# Changing a nanobody against an NTF2 domain-containing protein

The target is an NTF2 domain-containing protein from Mycosphaerellaceae.

Target sequence: MAAEKIVELTDAELTKVATETAESFVDSFYTALHISRATVGTYYQAAVANEADAKRNLPFVCWNGEAYFSGTEFQKEFDKMPYFFLEVQSLNAHILNPCVSREGKKSHKEAERNVTISLQVSGYVRLFERKDGPMRGFADHIILTANKDTSKAGEGRQWVIQTQNFRFVV

Starting nanobody, numbered sequentially along its chain: QVKLEESGGGLVQAGGSLRLSCAASGRINSDYVMGWFRQTPGKERELVAAIELSDGSTHYADSVKGRFTISRDNAKSTVYLQMNSLKPEDTAVYYCAAASFYSSSIYWGPGTQVTVSS

Structure prediction before any mutation:
Amino acid sequence: MAAEKIVELTDAELTKVATETAESFVDSFYTALHISRATVGTYYQAAVANEADAKRNLPFVCWNGEAYFSGTEFQKEFDKMPYFFLEVQSLNAHILNPCVSREGKKSHKEAERNVTISLQVSGYVRLFERKDGPMRGFADHIILTANKDTSKAGEGRQWVIQTQNFRFVV
Amino acid sequence: QVKLEESGGGLVQAGGSLRLSCAASGRINSDYVMGWFRQTPGKERELVAAIELSDGSTHYADSVKGRFTISRDNAKSTVYLQMNSLKPEDTAVYYCAAASFYSSSIYWGPGTQVTVSS
């Protein structure tokens, strides 16, 4: 029995975690952006201040060049934005950090949540109207982390955004 | 930071015409889309027409195609909505809107009433 050993996920297990998590998250999140807009702020991790450098505060949301440091802060600005009609065309996902914490002994299930996942998403967006509105491409890079506060009523998300860089593209 | 003001609304008989104007003040650049929405009591605002300031591309709701024309003043941040062959169903408050794909805000005018009597 090896005390204090961290369960190491195989490359296949890591790929499976990344793929399944990403597909579920992207389906939920991009739907919320245009159908359940009031819930968008709940997709972000709880705010964590970096005492040494406020620019390293989490979550870090960059939306078309503007930075936000909490889901609540982003939600206020998102509520002012035009209604977007998004269609995801491409999703790529991979494990970014395969072992976030090396403390303690972890079961296999705990090891699967002890990772961060990088998502690269792209597709189309229309402003104003779904069929005939002006159109642009979009790109979104997201780092997902396991939700540490899954016990909160009404928010039961397993994965939340740690960082995001969203932009419209020509 | 951008202010929009509509003009040209009023009362008109069915089959008639009106021309709406929307003047923008503040920082409007070629990345903006300007357009017209309308709203009847108890319904949500709906897009009527939009024009992209970058290349003049126009977009229309199906209900107004062939009857309404959106245009712009090339020298000013002003857009126009020429409304022909008006029907009682076109009765609404018409709002000018401006948005950019690259800004965090949509701007609205205060609205102008258009009433088409039968």

All structures and binding effects here come from computation rather than measurement.

## Step 1: Isoleucine in place of Val33, phenylalanine in place of Ser104

When these changes are modeled, the complex is stabilized. In the binder's CDR1, Ile33 keeps valine's contacts with target Phe128 and Pro134. In CDR3, Ser104 only grazes the target, whereas Phe104 rests against its Trp63 and Met81. Burying more nonpolar surface plausibly helps, though neither change is isolated. Both carry forward.

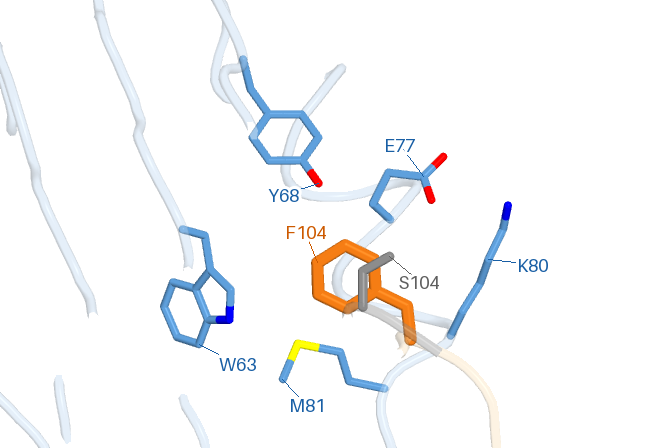
Phenylalanine (orange) in place of Ser104 (gray), with target residues in blue, including Trp63 and Met81. These views use one predicted model apiece and draw its polar contacts as dashes; some don't hold up in repeat predictions, and the text doesn't count them.

## Step 2: Histidine in place of Glu52

Upon this change, the complex is predicted to form far less readily. Glu52, in the binder's CDR2, makes a salt bridge with target Arg136. Losing it without compensation may be costly, but the variant cannot be placed reliably on the target. Glu52 stays.

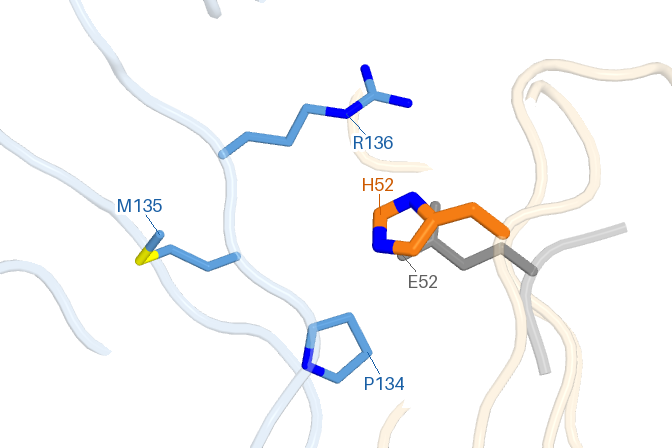
Histidine in place of Glu52, with target Pro134, Met135 and Arg136.

## Step 3: Lysine in place of Tyr102, leucine in place of Phe104

With these changes installed, the nanobody is expected to prove a roughly equivalent binder. Tyr102 only brushes target Asn64 and Phe168, and lysine finds no lasting partner. Leu104 still meets target Trp63 and Met81 and adds Phe84 and Phe168, suggesting that an aliphatic side chain also suits this patch. Neither change is kept.

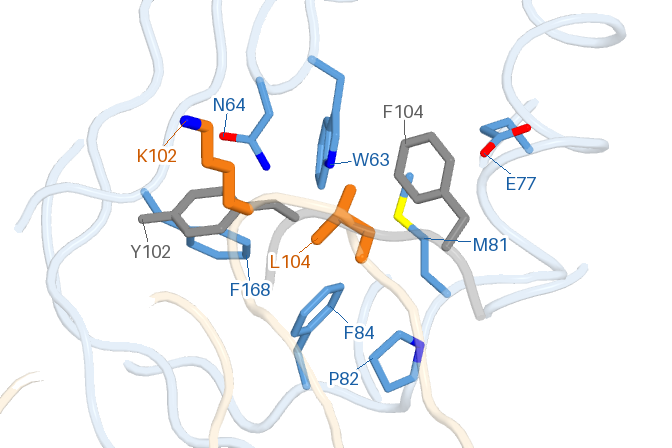
Lysine in place of Tyr102 and leucine in place of Phe104, with target Trp63, Asn64, Met81 and Phe168.

## Step 4: Leucine in place of His59, glutamine in place of Phe101

Per the model, binding after these changes moves sharply downward. In the running best, His59 lies against target Pro134, and Phe101 nestles among target Val125, Leu127, Pro134, Met135, Arg136 and Phe168. Polar glutamine probably suits that largely nonpolar site poorly, but the variant's placement is uncertain and leucine may share the blame. Both are dropped.

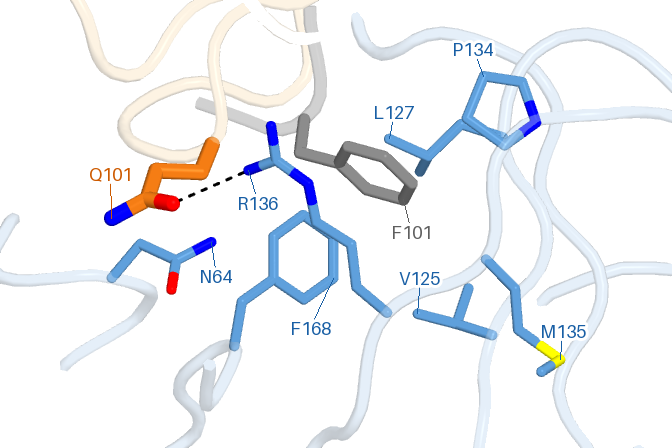
Glutamine in place of Phe101, with target Val125, Leu127, Pro134 and Phe168.

## Step 5: Valine in place of Glu52, phenylalanine in place of Ile106

This variant is expected to bind far less avidly than the running best. Valine cannot form the salt bridge to target Arg136, and phenylalanine may crowd the spot where binder Ile106 meets target Pro82 and Phe128. With no dependable bound structure, either explanation is possible. Neither change is kept.

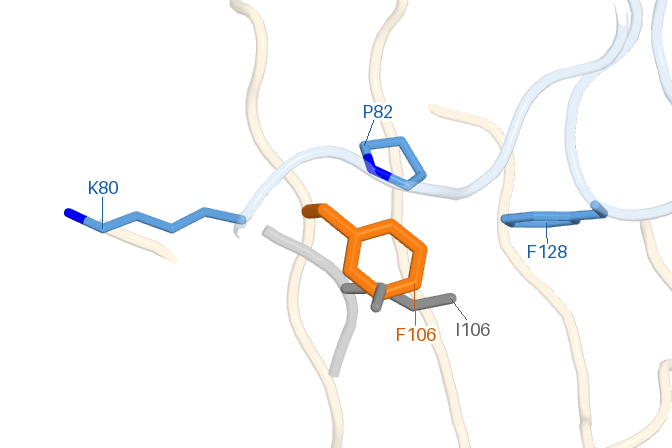
Phenylalanine in place of Ile106, with target Lys80, Pro82 and Phe128.

## Step 6: Proline in place of Ser103

Carrying this change, the modeled complex appears more stable than the running best. Direct contacts do not explain why: Ser103 skims target Met81, and proline has no persistent partner. Elsewhere, binder His59 gains a hydrogen bond to the backbone of target Asp132, while binder Asp62 loses a salt bridge to target Lys131. Proline restricts the backbone and may favor a useful CDR3 shape. It carries forward.

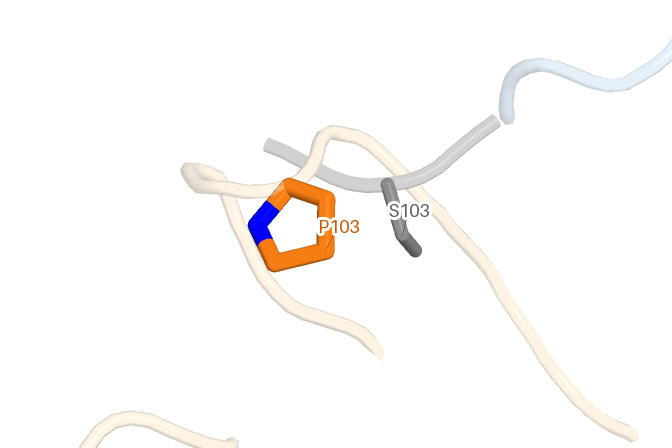
Proline in place of Ser103, with no target residue near enough to draw.

## Step 7: Glutamine in place of Ile106

When this change is modeled, the complex's stability is essentially unaffected. Glutamine keeps contact with target Pro82 but loses Phe128, and other contacts lapse, including binder Glu52's salt bridge. The contacts do not explain why these losses cost so little. Ile106 stays.

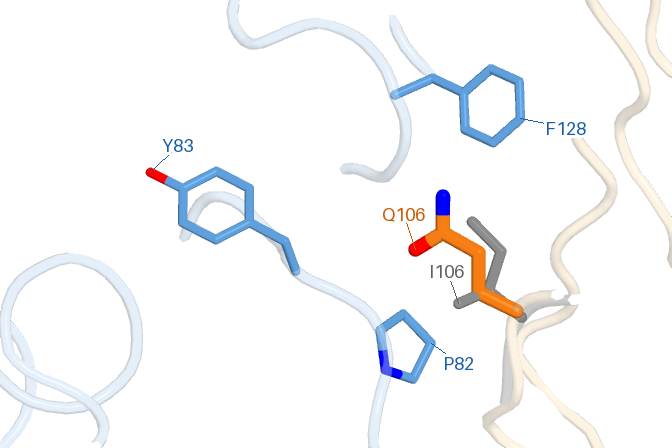
Glutamine in place of Ile106, with target Pro82, Tyr83 and Phe128.

## Step 8: Asparagine in place of His59, tryptophan in place of Phe104

Upon these changes, the complex is predicted to form less readily. Asn59 preserves the hydrogen bond to target Asp132 but leaves Pro134. Phe104 by now sits among target Met81, Pro82, Phe84, Leu127 and Phe168, and tryptophan reaches the same residues. Either the lost proline contact or the larger ring could be responsible. Both changes are dropped.

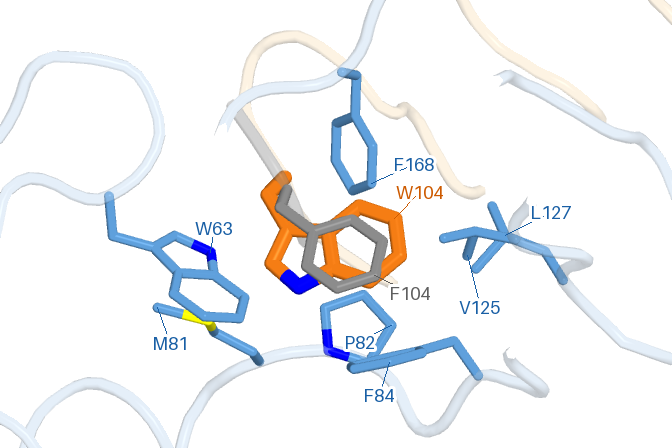
Tryptophan in place of Phe104, with target Met81, Pro82, Phe84, Leu127 and Phe168.

## Step 9: Leucine in place of Ser105

With leucine installed, the nanobody is predicted to be about as good a binder. Both side chains merely graze target Pro82, so the added nonpolar surface probably remains mostly exposed. The running best is unchanged.

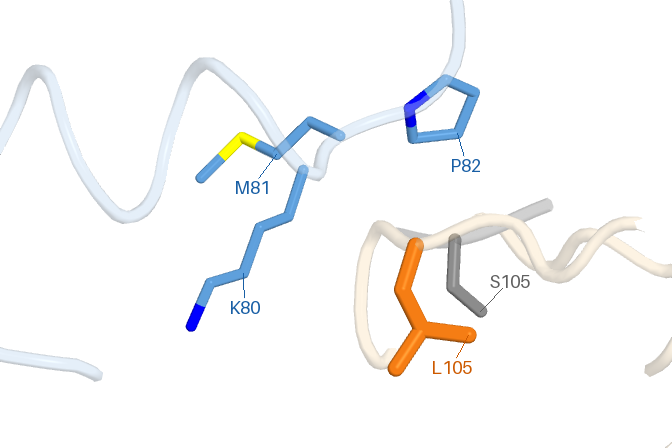
Leucine in place of Ser105, with target Lys80, Met81 and Pro82.

## Step 10: Histidine in place of Tyr102

Per the model, binding after this change moves neither up nor down appreciably. Tyr102 leans on target Asn64, whereas histidine only brushes Asn64 and Phe168. A new hydrogen bond from the backbone of binder Phe101 to Asn64 may offset the looser fit. Tyr102 stays.

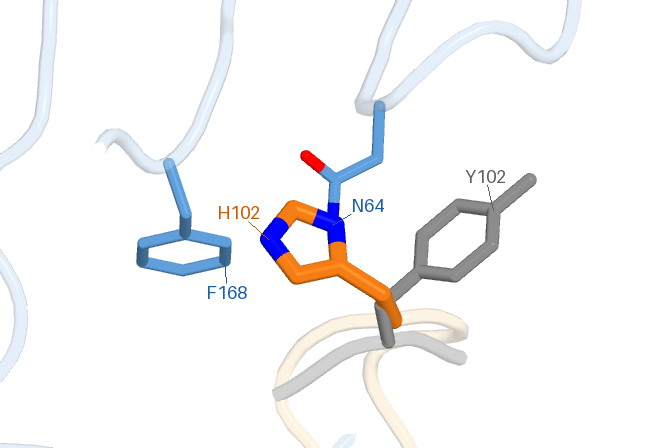
Histidine in place of Tyr102, with target Asn64 and Phe168.

## Step 11: Tryptophan in place of Ile33, lysine in place of Phe104

The binder with these changes is expected to bind far less avidly than the running best. No reliable bound arrangement emerges. Tryptophan may be too bulky beside target Phe128 and Pro134, and lysine would bring charge into the nonpolar patch around target Phe84. Both are discarded.

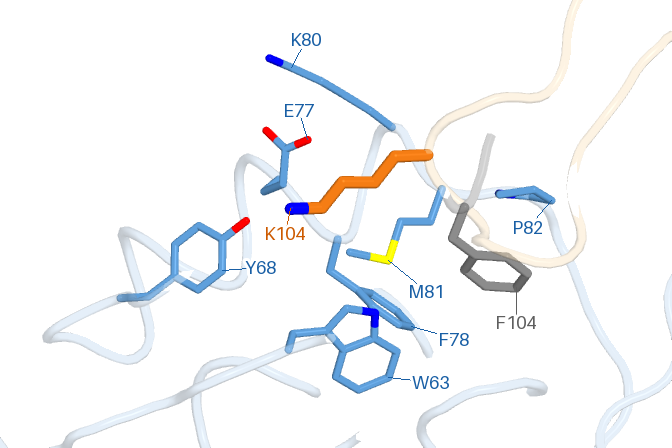
Lysine in place of Phe104, overlaid on the earlier design's pose, with target Trp63, Met81 and Pro82.

## Step 12: Methionine in place of both Glu52 and Phe104

Carrying both methionines, the modeled complex appears far less stable than the running best, and its geometry is uncertain. The binder gives up both the charge that pairs with target Arg136 and the rigid ring beside target Phe84. Either loss may matter, and neither change is kept.

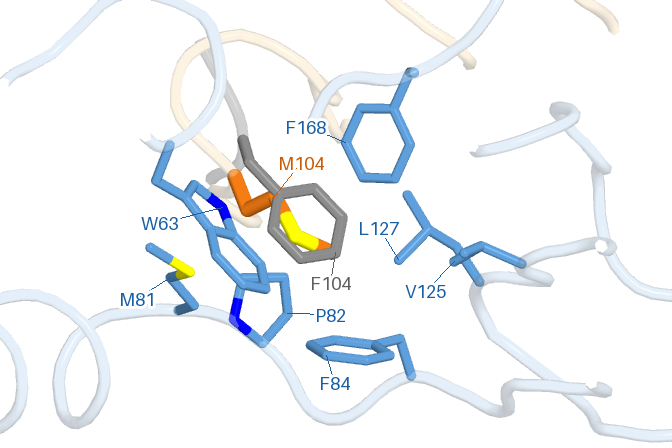
Methionine in place of Phe104, with target Met81, Phe84, Leu127 and Phe168.

## Step 13: Leucine in place of Tyr102, tryptophan in place of Phe104

When these changes are modeled, the complex is destabilized. Leu102 retains target Asn64 and reaches Val170, while Trp104 keeps phenylalanine's partners and adds a hydrogen bond to the backbone of target Pro82. These gains do not explain the decline. Tryptophan also features in the setback of step 8, hinting at excess bulk, though neither step isolates it. The running best stands.

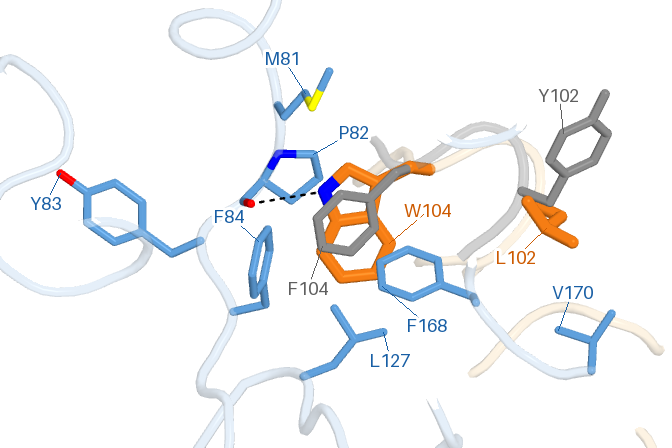
Leucine in place of Tyr102 and tryptophan in place of Phe104, with target Pro82, Phe84, Phe168 and Val170.

## Step 14: Histidine in place of Glu52, leucine in place of Ser105

Upon these changes, the complex is predicted to form more readily. His52 settles against target Pro134, and binder Asp31 takes over the salt bridge with target Arg136. Leu105, like serine, hardly meets target Pro82.

The same histidine fares badly in step 2, without Pro103 or Leu105, and leucine alone makes little difference in step 9. Histidine's effect therefore seems to depend on the CDR3 sequence, perhaps through a fit that gives Arg136 another partner. Both changes carry forward.

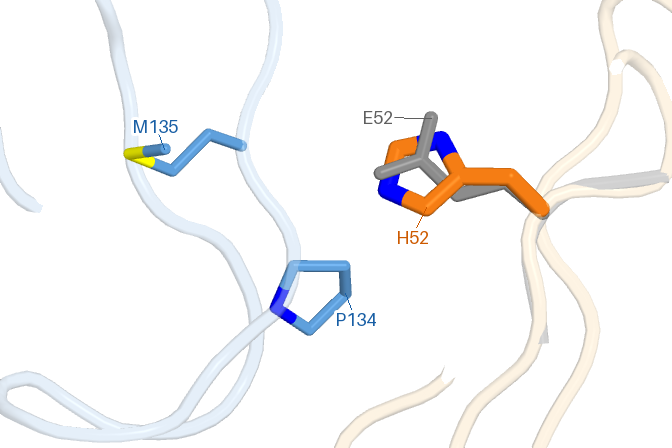
Histidine in place of Glu52, with the old binder overlaid on the new pose beside target Pro134 and Met135.

## Step 15: Glutamate in place of His52, valine in place of Ile106

Per the model, binding after these changes moves steeply downward from the running best. Glu52 touches target Pro134 without recovering its bridge to Arg136, and binder Asp31 loses its own. The shorter Val106 keeps target Pro82 but loses Phe128. Similar losses are tolerated in step 7, so they may not fully explain this drop. Neither change is kept.

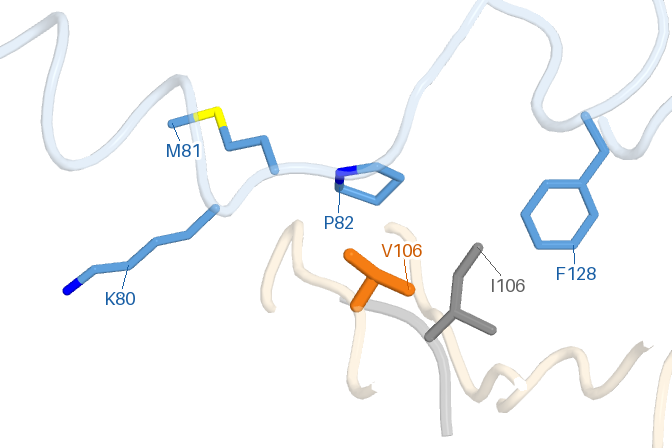
Valine in place of Ile106, with target Pro82 and Phe128.

## Step 16: Leucine in place of Ile33, phenylalanine in place of His52

The binder with these changes is expected to bind more avidly than the running best. Position 33 shifts from target Pro134 to Phe128, while Phe52 spreads across target Leu127, Pro134 and Arg136. Binder Asp55 replaces Asp31 as the arginine's partner, and framework Leu47 gains a backbone hydrogen bond to target Glu129. Broader nonpolar contact with the charge still paired may explain the gain, though the two changes cannot be separated. Both are kept.

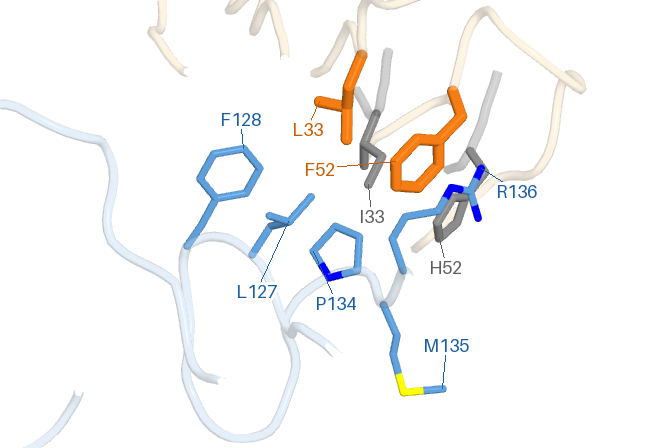
Leucine in place of Ile33 and phenylalanine in place of His52, with target Leu127, Phe128, Pro134 and Arg136.

## Leu33, Phe52, Pro103, Phe104 and Leu105 together

The design from step 16 is the overall best. It is predicted to bind far better than the starting nanobody, and its interface is modeled with confidence.

Final sequence: QVKLEESGGGLVQAGGSLRLSCAASGRINSDYLMGWFRQTPGKERELVAAIFLSDGSTHYADSVKGRFTISRDNAKSTVYLQMNSLKPEDTAVYYCAAASFYPFLIYWGPGTQVTVSS

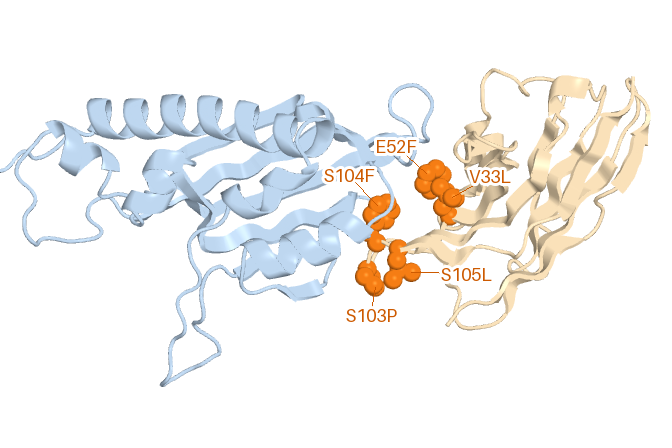
The final complex, with the target pale blue, the binder pale orange and side chains that differ from the start as orange spheres.

## What this target wants from a binder

The predictions favor nonpolar cover for two adjoining target areas. Binder Leu33, Phe37 and Ile106 gather around target Phe128, while binder Phe101 and Phe104 share target Leu127 and Phe168. Phenylalanine suits position 104, and leucine appears tolerable. Proline is favored at 103, possibly for loop shape, whereas the single changes at 102 and 105 matter little.

In CDR2, the favored arrangement sets the rings of Phe52 and His59 against target Pro134, with His59 bonded to the backbone of target Asp132. Every running best supplies an acidic partner for target Arg136, whether from binder position 52, 31 or 55.

The predictions disfavor variants with glutamine at 101, tryptophan at 33, leucine or asparagine at 59, valine or methionine at 52, phenylalanine or valine at 106, or tryptophan, lysine or methionine at 104. Each comes paired with another change, so these are tentative warnings, and position 52 shows how strongly a side chain's predicted effect can depend on the rest of the binder.